# Reading a nanobody interface with E. coli YbeU, swap by swap

The starting design is a 116-residue nanobody modelled against a mostly helical surface of YbeU, an uncharacterized Escherichia coli protein.

Target sequence: MNKEEQYLLFALSAPMEILNQGCKPAHDSPKMYTGIKEFELSSSWGINNRDDLIQTIYQMTDDGHANDLAGLYLTWHRSSPEEWKALIAGGSERGLIYTQFVAQTAMCCGEGGIKAWDYVRMGFLSRVGVLNKWLTEEESLWLQSRVYVRAHHYYHSWMHYFSAYSLGRLYWQSSQCEDNTSLREALTLYKYDSAGSRMFEELAAGSDRFYATLPWQPLTVQSECPVTLKDVSDL

Starting nanobody: QLQLVESGGGLVQAGGSMRLSCAASGSYFSPNRGWHRQAPGKQRELVAAIIVIGDEYDDSVKGRFTISRDNTKNTVYLQMNSLKVEDTAVYYCARILDLNGEAKYWGQGTQVTVSS

Co-folded model of the target and the binder:
């Protein structure tokens, strides 16, 4: 795989690369960061070794956080306004908050919904797996190519993909809400988000406009699953 | 990856109450969890689910059991009141997948025994 295609793969995790404070990002590095020997994954991710890492990446493919809203996004895109209204009639207050969030964001996300949230995180794990010496570069590039093909199925541009990530981040942050009032506030699209603003500023102008000039194009190279990953691909 | 751990089971008299806990480990959190139970010689069956759009209960437990969540502890609870001998089972927590309702990432289970 040539360097240009590797840079496309690394861009899948750019939002997390930019947002993780205290790390020196390297958009052209398979390890994601410079100046650190490893990234600690046990307390935040429950990942303690190579097997945990690989299982988590595979779980996130279809069973990640985006799965929580996937049926709603799919339904919204395939329903008339009247059918949508009938479907959500009689829902709980909590349910109405989430269905309103889906309805307000569905045009931005498309049918893929917030899958970009899971995909950015899978790309992150694939690169820091190299940093931690749990993955080879070949294994990491193949795992990222799995994500890249899926991202191209659901999204039509880097901005589409990054915007869907940002909405998924909002959904994830709502996990801290204890009641419907705070949940409604957390899923409010109009609130100021300094971290999101920094992320989009870096994507637009950072690294000598590296991200802003990347093409949204299919990979030209068909990769086979590395032999060292074939045993765990059945998990 | 998601790992679920149940606790709170044990022996209780009929008419009593018990609270089960389902703690999730790691940073992976989903509000979409369900309690299932398996009595001896029976298939595992859904008891209660908490999902994004609402809560769901099996008819046999409706009005007696309440599912709830504490997001700050990444824990889902099953409050069981007015327990009957027929509620005796191993209770399992699982992630409920939205697209097909599949239960995955099962805990090890906790025994609930209701004596008359």
């Amino acid at each position: 795989m040539n360097k240009e295609e590797q840079y496309l793969l690394f861009a899948l995790s750019a939002p997390m690369e930019i947002l993780n404070q205290g790390c020196k990002p390297a958009h052209d590095s398979p390890k994601m960061y410079t100046g650190i020997k490893e990234f600690e994954l046990s307390s935040s991710w429950g990942i303690n070794n190579r097997d945990d890492l690989i299982q988590t990446i595979y779980q996130m493919t279809d069973d990640g956080h985006a799965n929580d809203l996937a049926g709603l996004y799919l339904t919204w895109h395939r329903s008339s306004p009247e059918e949508w209204k009938a479907l959500i009639a009689g829902g709980s207050e909590r349910g109405l908050i989430y269905t309103q969030f889906v309805a307000q964001t569905a045009m931005c996300c498309g049918e893929g919904g917030i899958k970009a949230w899971d995909y950015v995180r899978m790309g992150f794990l694939s690169r820091v797996g190299v940093l931690n010496k749990w993955l080879t570069e070949e294994e990491s590039l193949w795992l990222q190519s799995r994500v890249y093909v899926r991202a191209h199925h659901y999204y039509h541009s880097w901005m589409h993909y990054f915007s869907a990530y940002s909405l998924g981040r909002l959904y994830w942050q709502s996990s801290q809400c204890e009641d419907n009032t705070s949940l409604r506030e957390a899923l409010t699209l109009y609130k100021y988000d300094s971290a999101g603003s920094r992320m989009f500023e870096e994507l637009a102008a950072g690294s000598d406009r590296f991200y802003a000039t990347l093409p949204w194009q299919p990979l030209t190279v068909q990769s086979e699953c590395p032999v060292t990953l074939k045993d765990v691909s059945d998990l | 990856q998601l790992q679920l751990v149940e606790s709170g089971g044990g022996l209780v008299q009929a008419g009593g109450s018990m609270r089960l806990s389902c703690a999730a480990s790691g940073s992976y959190f989903s509000p979409n969890r369900g309690w299932h139970r398996q009595a001896p010689g029976k298939q595992r069956e859904l008891v209660a689910a908490i999902i994004v759009i609402g809560d769901e209960y099996d008819d046999s437990v409706k009005g007696r059991f309440t599912i709830s969540r504490d997001n700050t502890k990444n824990t889902v609870y099953l409050q069981m009141n007015s327990l009957k001998v027929e509620d005796t089972a191993v209770y399992y927590c699982a992630r409920i997948l939205d697209l097909n309702g599949e239960a995955k990432y099962w805990g090890q289970g906790t025994q609930v025994t209701v004596s008359s």

The binder's CDR1 lies along target Ser44, Trp45, Gly64, His65 and Asp68. In CDR2, Val52 and Ile53 cover target Leu69, Leu72 and Tyr98, while Asp55 pairs with target Arg94. CDR3 follows the target from Gln59 to Gly71, with salt bridges to Asp63 and Asp68.

Every structure here, like every gain, loss or tie, is a computational estimate rather than a measurement. Numbering is sequential along each chain, not an antibody scheme. Each mutant is built on the best binder so far, the template.

## p.Asn32Tyr

Compared with the template, the binder carrying p.Asn32Tyr shows no real change in predicted affinity. Asn32 only grazes target Asp68, whereas tyrosine rests against it. However, the pose shifts, and binder Gln1 loses target Gln55 and Thr56, so the changes may cancel out.

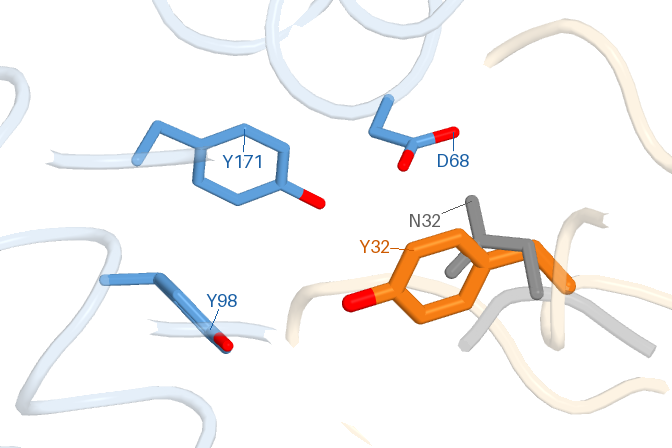
The p.Asn32Tyr swap, old side chain gray and new orange, with target Asp68, Tyr98 and Tyr171 in blue. Each close-up shows one of several predicted models, with close polar atoms joined by dashes; the text follows the consensus of the predictions, so the two can differ.

## p.Tyr28Phe and p.Leu97Asp

The predicted affinity of the mutant with p.Tyr28Phe and p.Leu97Asp comes out ahead, making it the template. Without the hydroxyl, residue 28 loses its hydrogen bond to target Gly64 but still leans on that residue. Residue 97 trades packing against target Asp63 for a hydrogen bond to target Asn67. That bond may outweigh placing a negative charge near Asp63, though neither swap can be credited alone.

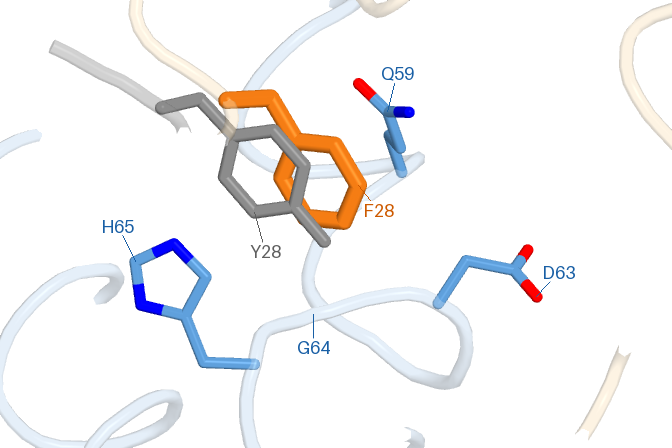
The p.Tyr28Phe swap beside target Gln59, Asp63, Gly64 and His65.

## p.Ile53Leu and p.Lys104Ser

The mutant with p.Ile53Leu and p.Lys104Ser shows sharply reduced predicted binding. Leu53 keeps target Leu72 and makes a backbone hydrogen bond with target Ser92, but lacks isoleucine's contact with target Gly95. Ser104 gives up lysine's salt bridge to target Asp63. Either the altered branching or the missing charge could contribute.

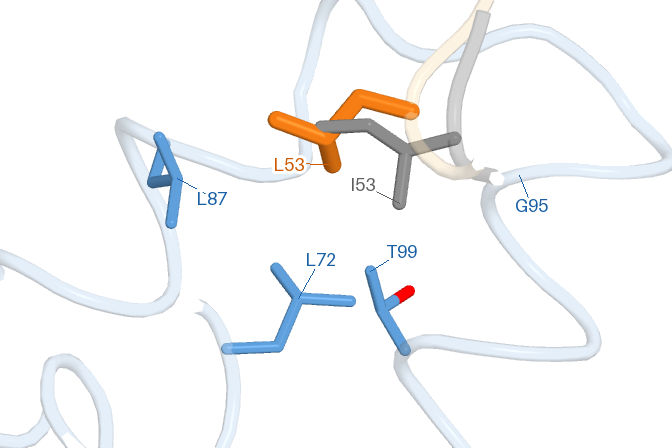
The p.Ile53Leu swap among target Leu72, Leu87, Gly95 and Thr99.

## p.Gly26Tyr and p.Lys104Tyr

After p.Gly26Tyr and p.Lys104Tyr, the binder is predicted to hold the target far more loosely. In the template, Gly26 brushes target Trp45 and Lys104 pairs with target Asp63. The mutant cannot be placed reliably, so crowding by the new rings is only a guess.

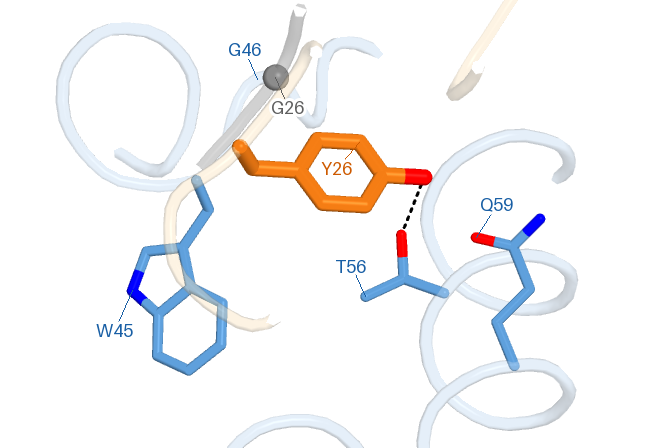
The p.Gly26Tyr swap with target Trp45, Gly46, Thr56 and Gln59.

## p.Pro31Leu and p.Gly54Asn

The outcome of p.Pro31Leu with p.Gly54Asn is a predicted gain in binding, and both are carried forward. Leu31 sits against target Asp68 as proline does, and adds a backbone hydrogen bond to it. Residue 54 goes from no lasting contact to skimming target Ser92. Replacing proline frees a backbone NH, a plausible explanation, although the swaps are not separated.

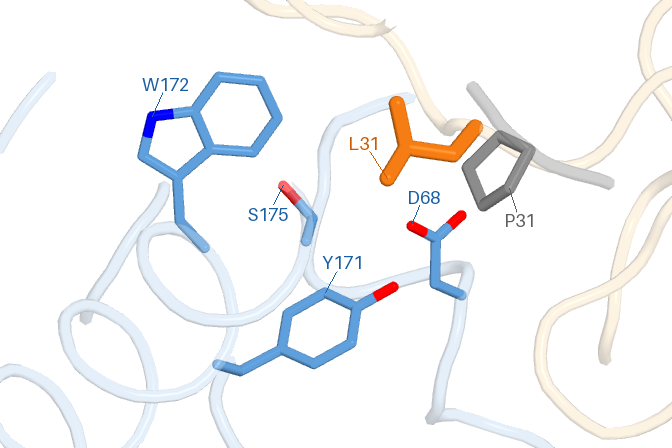
The p.Pro31Leu swap near target Asp68, Tyr171, Trp172 and Ser175.

## p.Phe29His and p.Arg95His

The model says p.Phe29His with p.Arg95His leaves the interface about as strong, so the template stays. Phe29 hardly reaches target His65, while His29 hydrogen-bonds to target Gln59 and, through its backbone, to His65. His95 replaces arginine's salt bridge to target Asp63 with a hydrogen bond and loses target Asn67. One swap may offset the other.

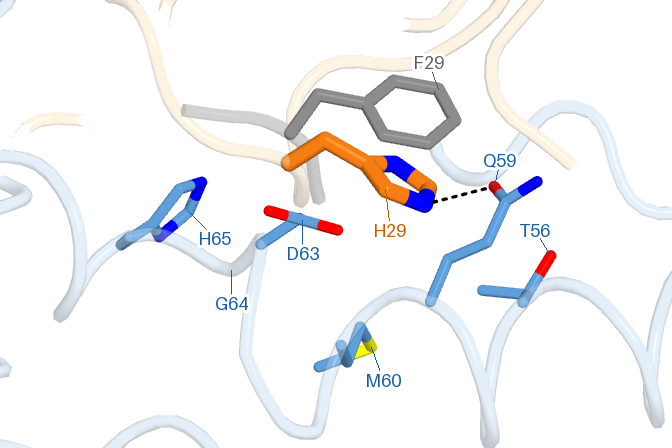
The p.Phe29His swap with nearby target residues, including Gln59 and His65.

## p.Phe28Leu

Compared with the template, the binder carrying p.Phe28Leu shows essentially unchanged predicted affinity. Here Phe28 only skirts target Gln59, Asp63, Gly64 and His65, whereas leucine settles against Gln59 and His65. The ring appears dispensable, but Phe28 stays.

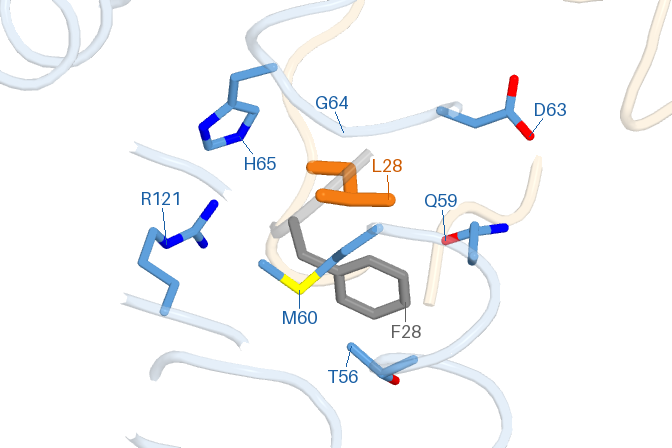
The p.Phe28Leu swap amid target residues including Gln59, Met60, His65 and Arg121.

## p.Ser30Asn and p.Arg95Val

With p.Ser30Asn and p.Arg95Val, predicted affinity comes out behind the template. Residue 30 makes only glancing contacts either way. Valine, short and nonpolar, loses both Arg95's salt bridge to target Asp63 and its hydrogen bond to target Asn67. That is a plausible cost, though Asn30 may share the blame.

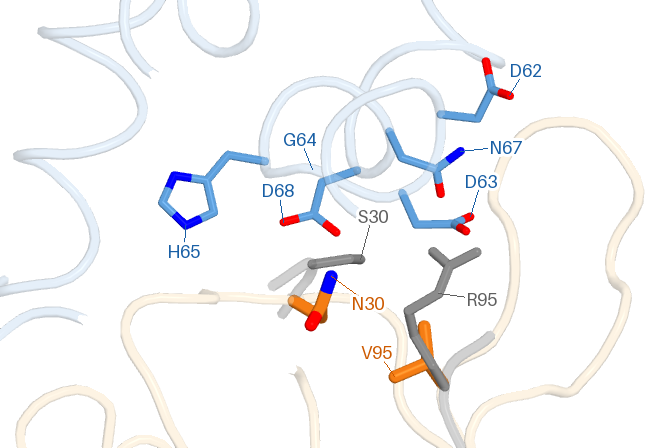
The p.Arg95Val and p.Ser30Asn swaps by target residues including Asp63, Asn67 and Asp68.

## p.Glu56Lys and p.Asp98Val

The mutant with p.Glu56Lys and p.Asp98Val shows reduced binding in the model. Asp98 lies against target Asp68 and hydrogen-bonds to target Asn67 and the Gly71 backbone, all of which valine merely grazes. Residue 56 has no stable target contact in either form, although its charge reversal could act indirectly.

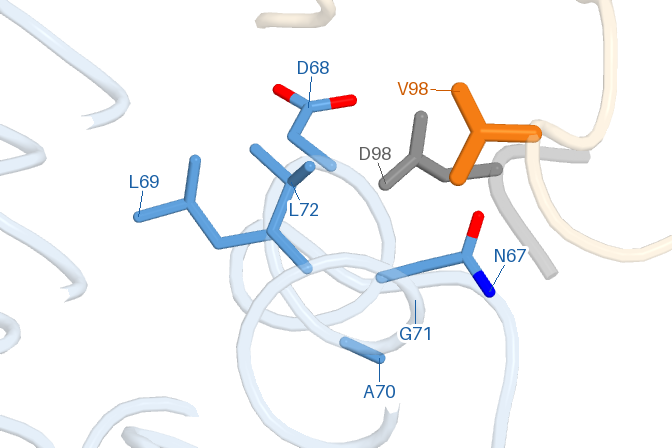
The p.Asp98Val swap along target Asn67 through Leu72.

## p.Val52Phe

After p.Val52Phe, the binder is expected to hold on more loosely. Valine touches target Leu69 and Tyr98, and phenylalanine also reaches target Asp68, Leu72 and Tyr171. Meanwhile, binder Leu31 loses its packing against Asp68. The ring may be too bulky for its neighbours, a reminder that more contact need not mean a better fit.

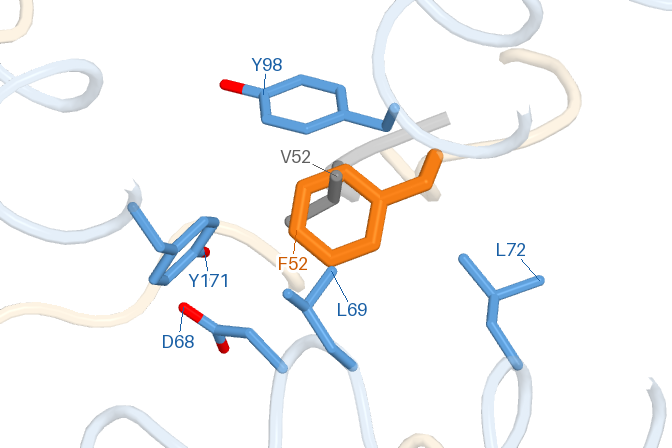
The p.Val52Phe swap among target Asp68, Leu69, Leu72, Tyr98 and Tyr171.

## p.Ser27Thr and p.Leu99Trp

The outcome of p.Ser27Thr with p.Leu99Trp is a predicted loss of binding. Thr27 meets target Trp172 but drops serine's hydrogen bond to target Ser44. Residue 99 moves from target Ala70 to Leu74, and binder Asp98 loses its backbone bond to target Asn67. Added bulk may unsettle either loop.

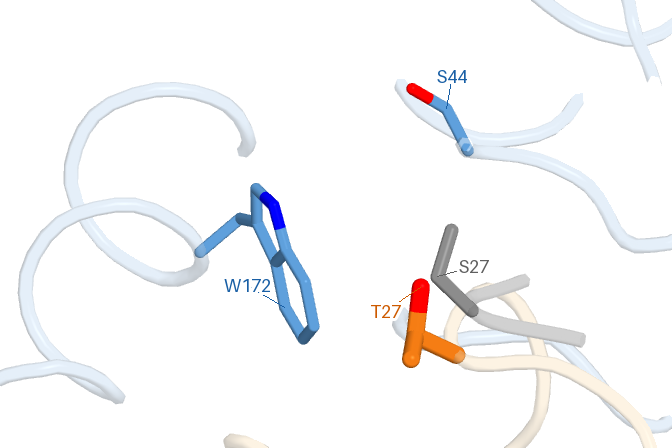
The p.Ser27Thr swap with target Ser44 and Trp172.

## p.Val52Ile

The model says p.Val52Ile leaves interface strength about the same, and valine is retained. Isoleucine keeps target Leu69 and Tyr98 and adds Leu72. This hydrophobic patch seems to accept an extra carbon more readily than an aromatic ring, without rewarding it.

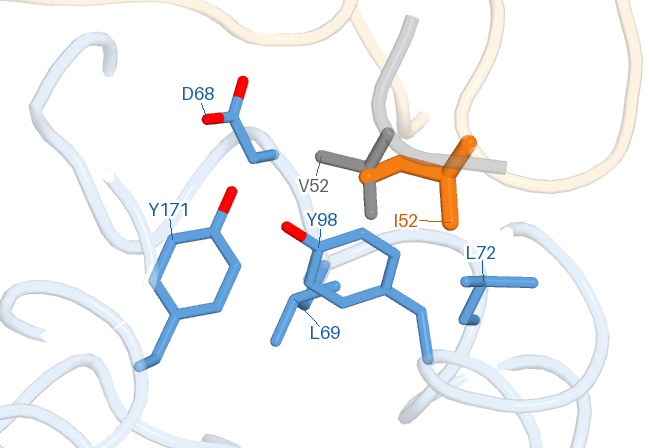
The p.Val52Ile swap among target Asp68, Leu69, Leu72, Tyr98 and Tyr171.

## p.Leu31Arg

Compared with the template, the binder carrying p.Leu31Arg gains predicted affinity and becomes the new template. The backbone hydrogen bond to target Asp68 survives, while packing moves from Asp68 to target Ser175. Binder Ser30 also gains a backbone bond with target Gly64. Arginine's reach and polar tip may suit this spot, though no salt bridge appears.

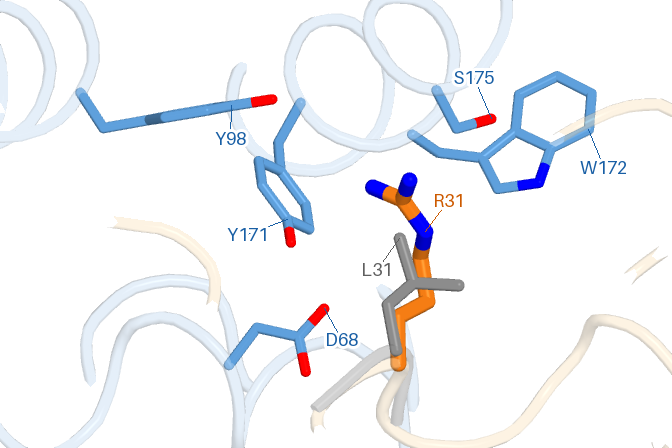
The p.Leu31Arg swap near target residues including Asp68, Trp172 and Ser175.

## p.Lys104Ser

The predicted affinity of the p.Lys104Ser mutant comes out even, and lysine stays. Serine loses the salt bridge to target Asp63, so that bridge looks dispensable here. This points suspicion for the earlier large loss toward p.Ile53Leu or the combination, although the template has since changed.

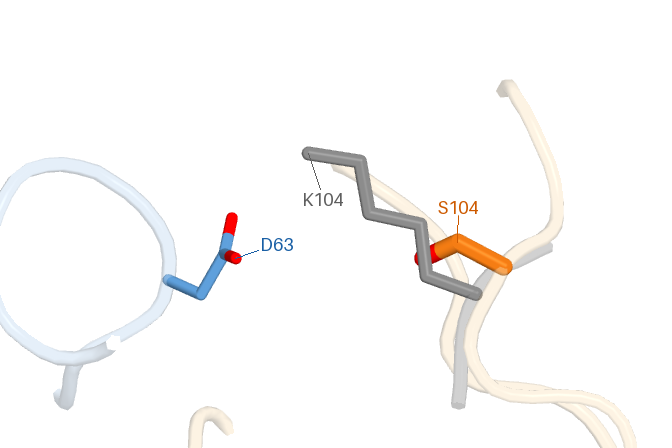
The p.Lys104Ser swap with target Asp63.

## p.Arg31Leu and p.Asp98Val

The mutant with p.Arg31Leu and p.Asp98Val shows greatly reduced predicted binding. Leu31 gives up target Ser175, undoing a favourable swap. Val98 keeps target Asn67 but loses the packing against Asp68 and the hydrogen bond to Gly71. The two costs probably add together.

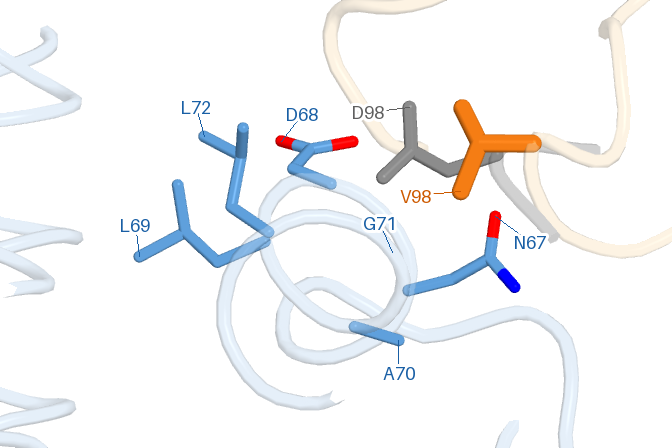
The p.Asp98Val swap beside target Asn67 through Leu72.

## p.Asp98Leu

After p.Asp98Leu, the modelled binder grips more loosely than the template. Leucine retains none of aspartate's contacts with target Asn67, Asp68 and Gly71. This mutant isolates position 98 and agrees with both valine-containing pairs, suggesting that a small polar group suits this stretch of helix better than a hydrocarbon.

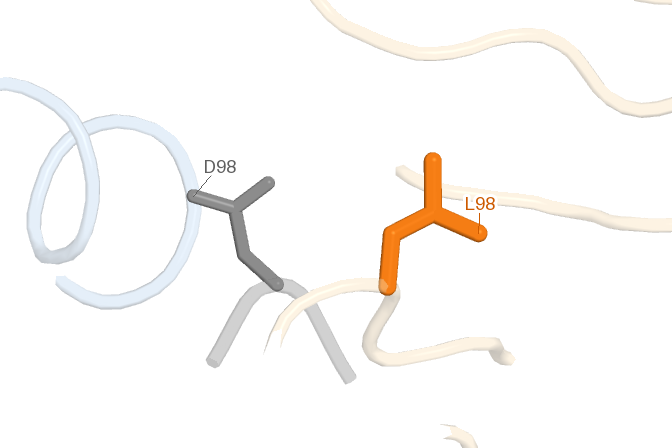
The p.Asp98Leu swap, with the old binder laid onto the new pose.

## p.Ile51Gln

The outcome of p.Ile51Gln is a loss of computed binding. Ile51 hydrogen-bonds to target Arg94 through its backbone, while Gln51 makes no lasting contact. Binder Val52 and Asn54 also lose backbone bonds to Arg94, as does Ile53 to target Ser92. Isoleucine probably supports the shape of CDR2.

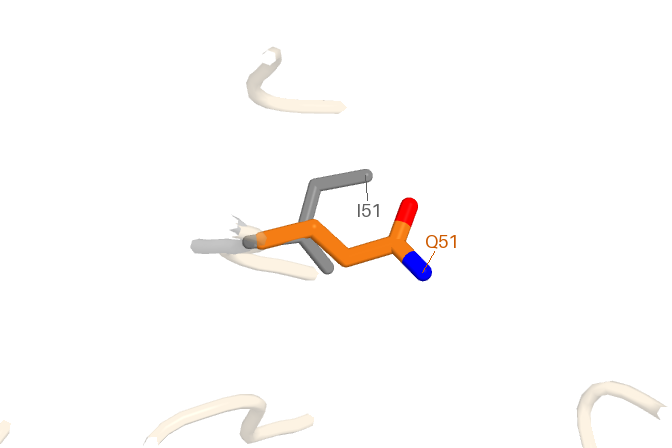
A close-up of the p.Ile51Gln swap.

## p.Lys104His

The model says p.Lys104His weakens the interface. The salt bridge to target Asp63 goes, but serine loses it without penalty, so that cannot be the whole reason. Binder Ile51, Val52 and Asn54 also lose backbone bonds to target Arg94. The local contacts do not explain why histidine would cause this.

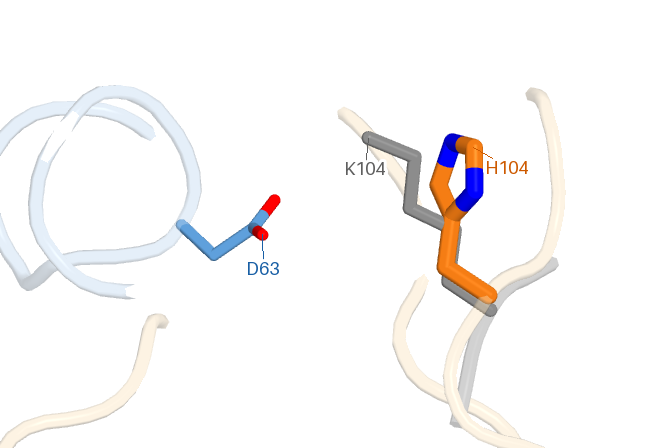
The p.Lys104His swap with target Asp63.

## The design carrying p.Tyr28Phe, p.Pro31Arg, p.Gly54Asn and p.Leu97Asp

The best design overall is the template established by p.Leu31Arg. It is predicted to bind far better than the start, with a confidently modelled interface.

Final nanobody: QLQLVESGGGLVQAGGSMRLSCAASGSFFSRNRGWHRQAPGKQRELVAAIIVINDEYDDSVKGRFTISRDNTKNTVYLQMNSLKVEDTAVYYCARIDDLNGEAKYWGQGTQVTVSS

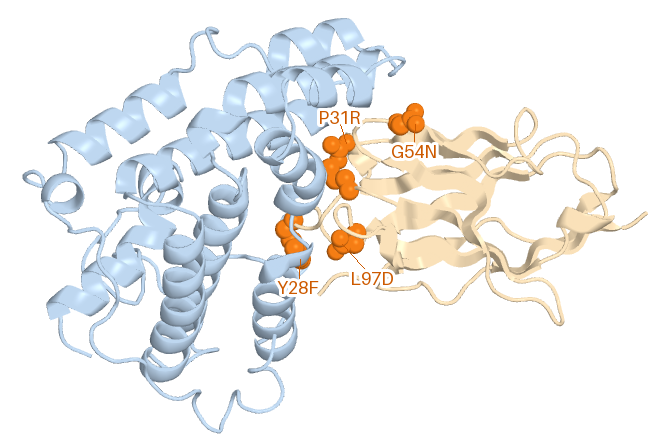
The final complex, target pale blue and binder pale orange, with side chains that differ from the start as orange spheres.

## What YbeU wants from a binder

In CDR1, the predictions favor arginine at 31, with its backbone bonded to target Asp68 and its side chain against target Ser175. Phenylalanine and leucine serve about equally at 28.

In CDR2, they favor branched aliphatic residues: Ile51 supporting the backbone bonds to target Arg94, valine or isoleucine at 52 against target Tyr98, and probably Ile53 against target Leu72.

In CDR3, they favor polar groups facing target Asp63 through Gly71. Binder Asp98 has the clearest support, while the evidence for Asp97 and for a hydrogen-bonding residue at 95 comes only from paired swaps. Position 104 accepts lysine or serine.

The predictions argue against binder Gln51, Phe52, His104 and aliphatic residues at 98. Large aromatics at 26 and 99 are also suspect, though each appears only alongside another swap.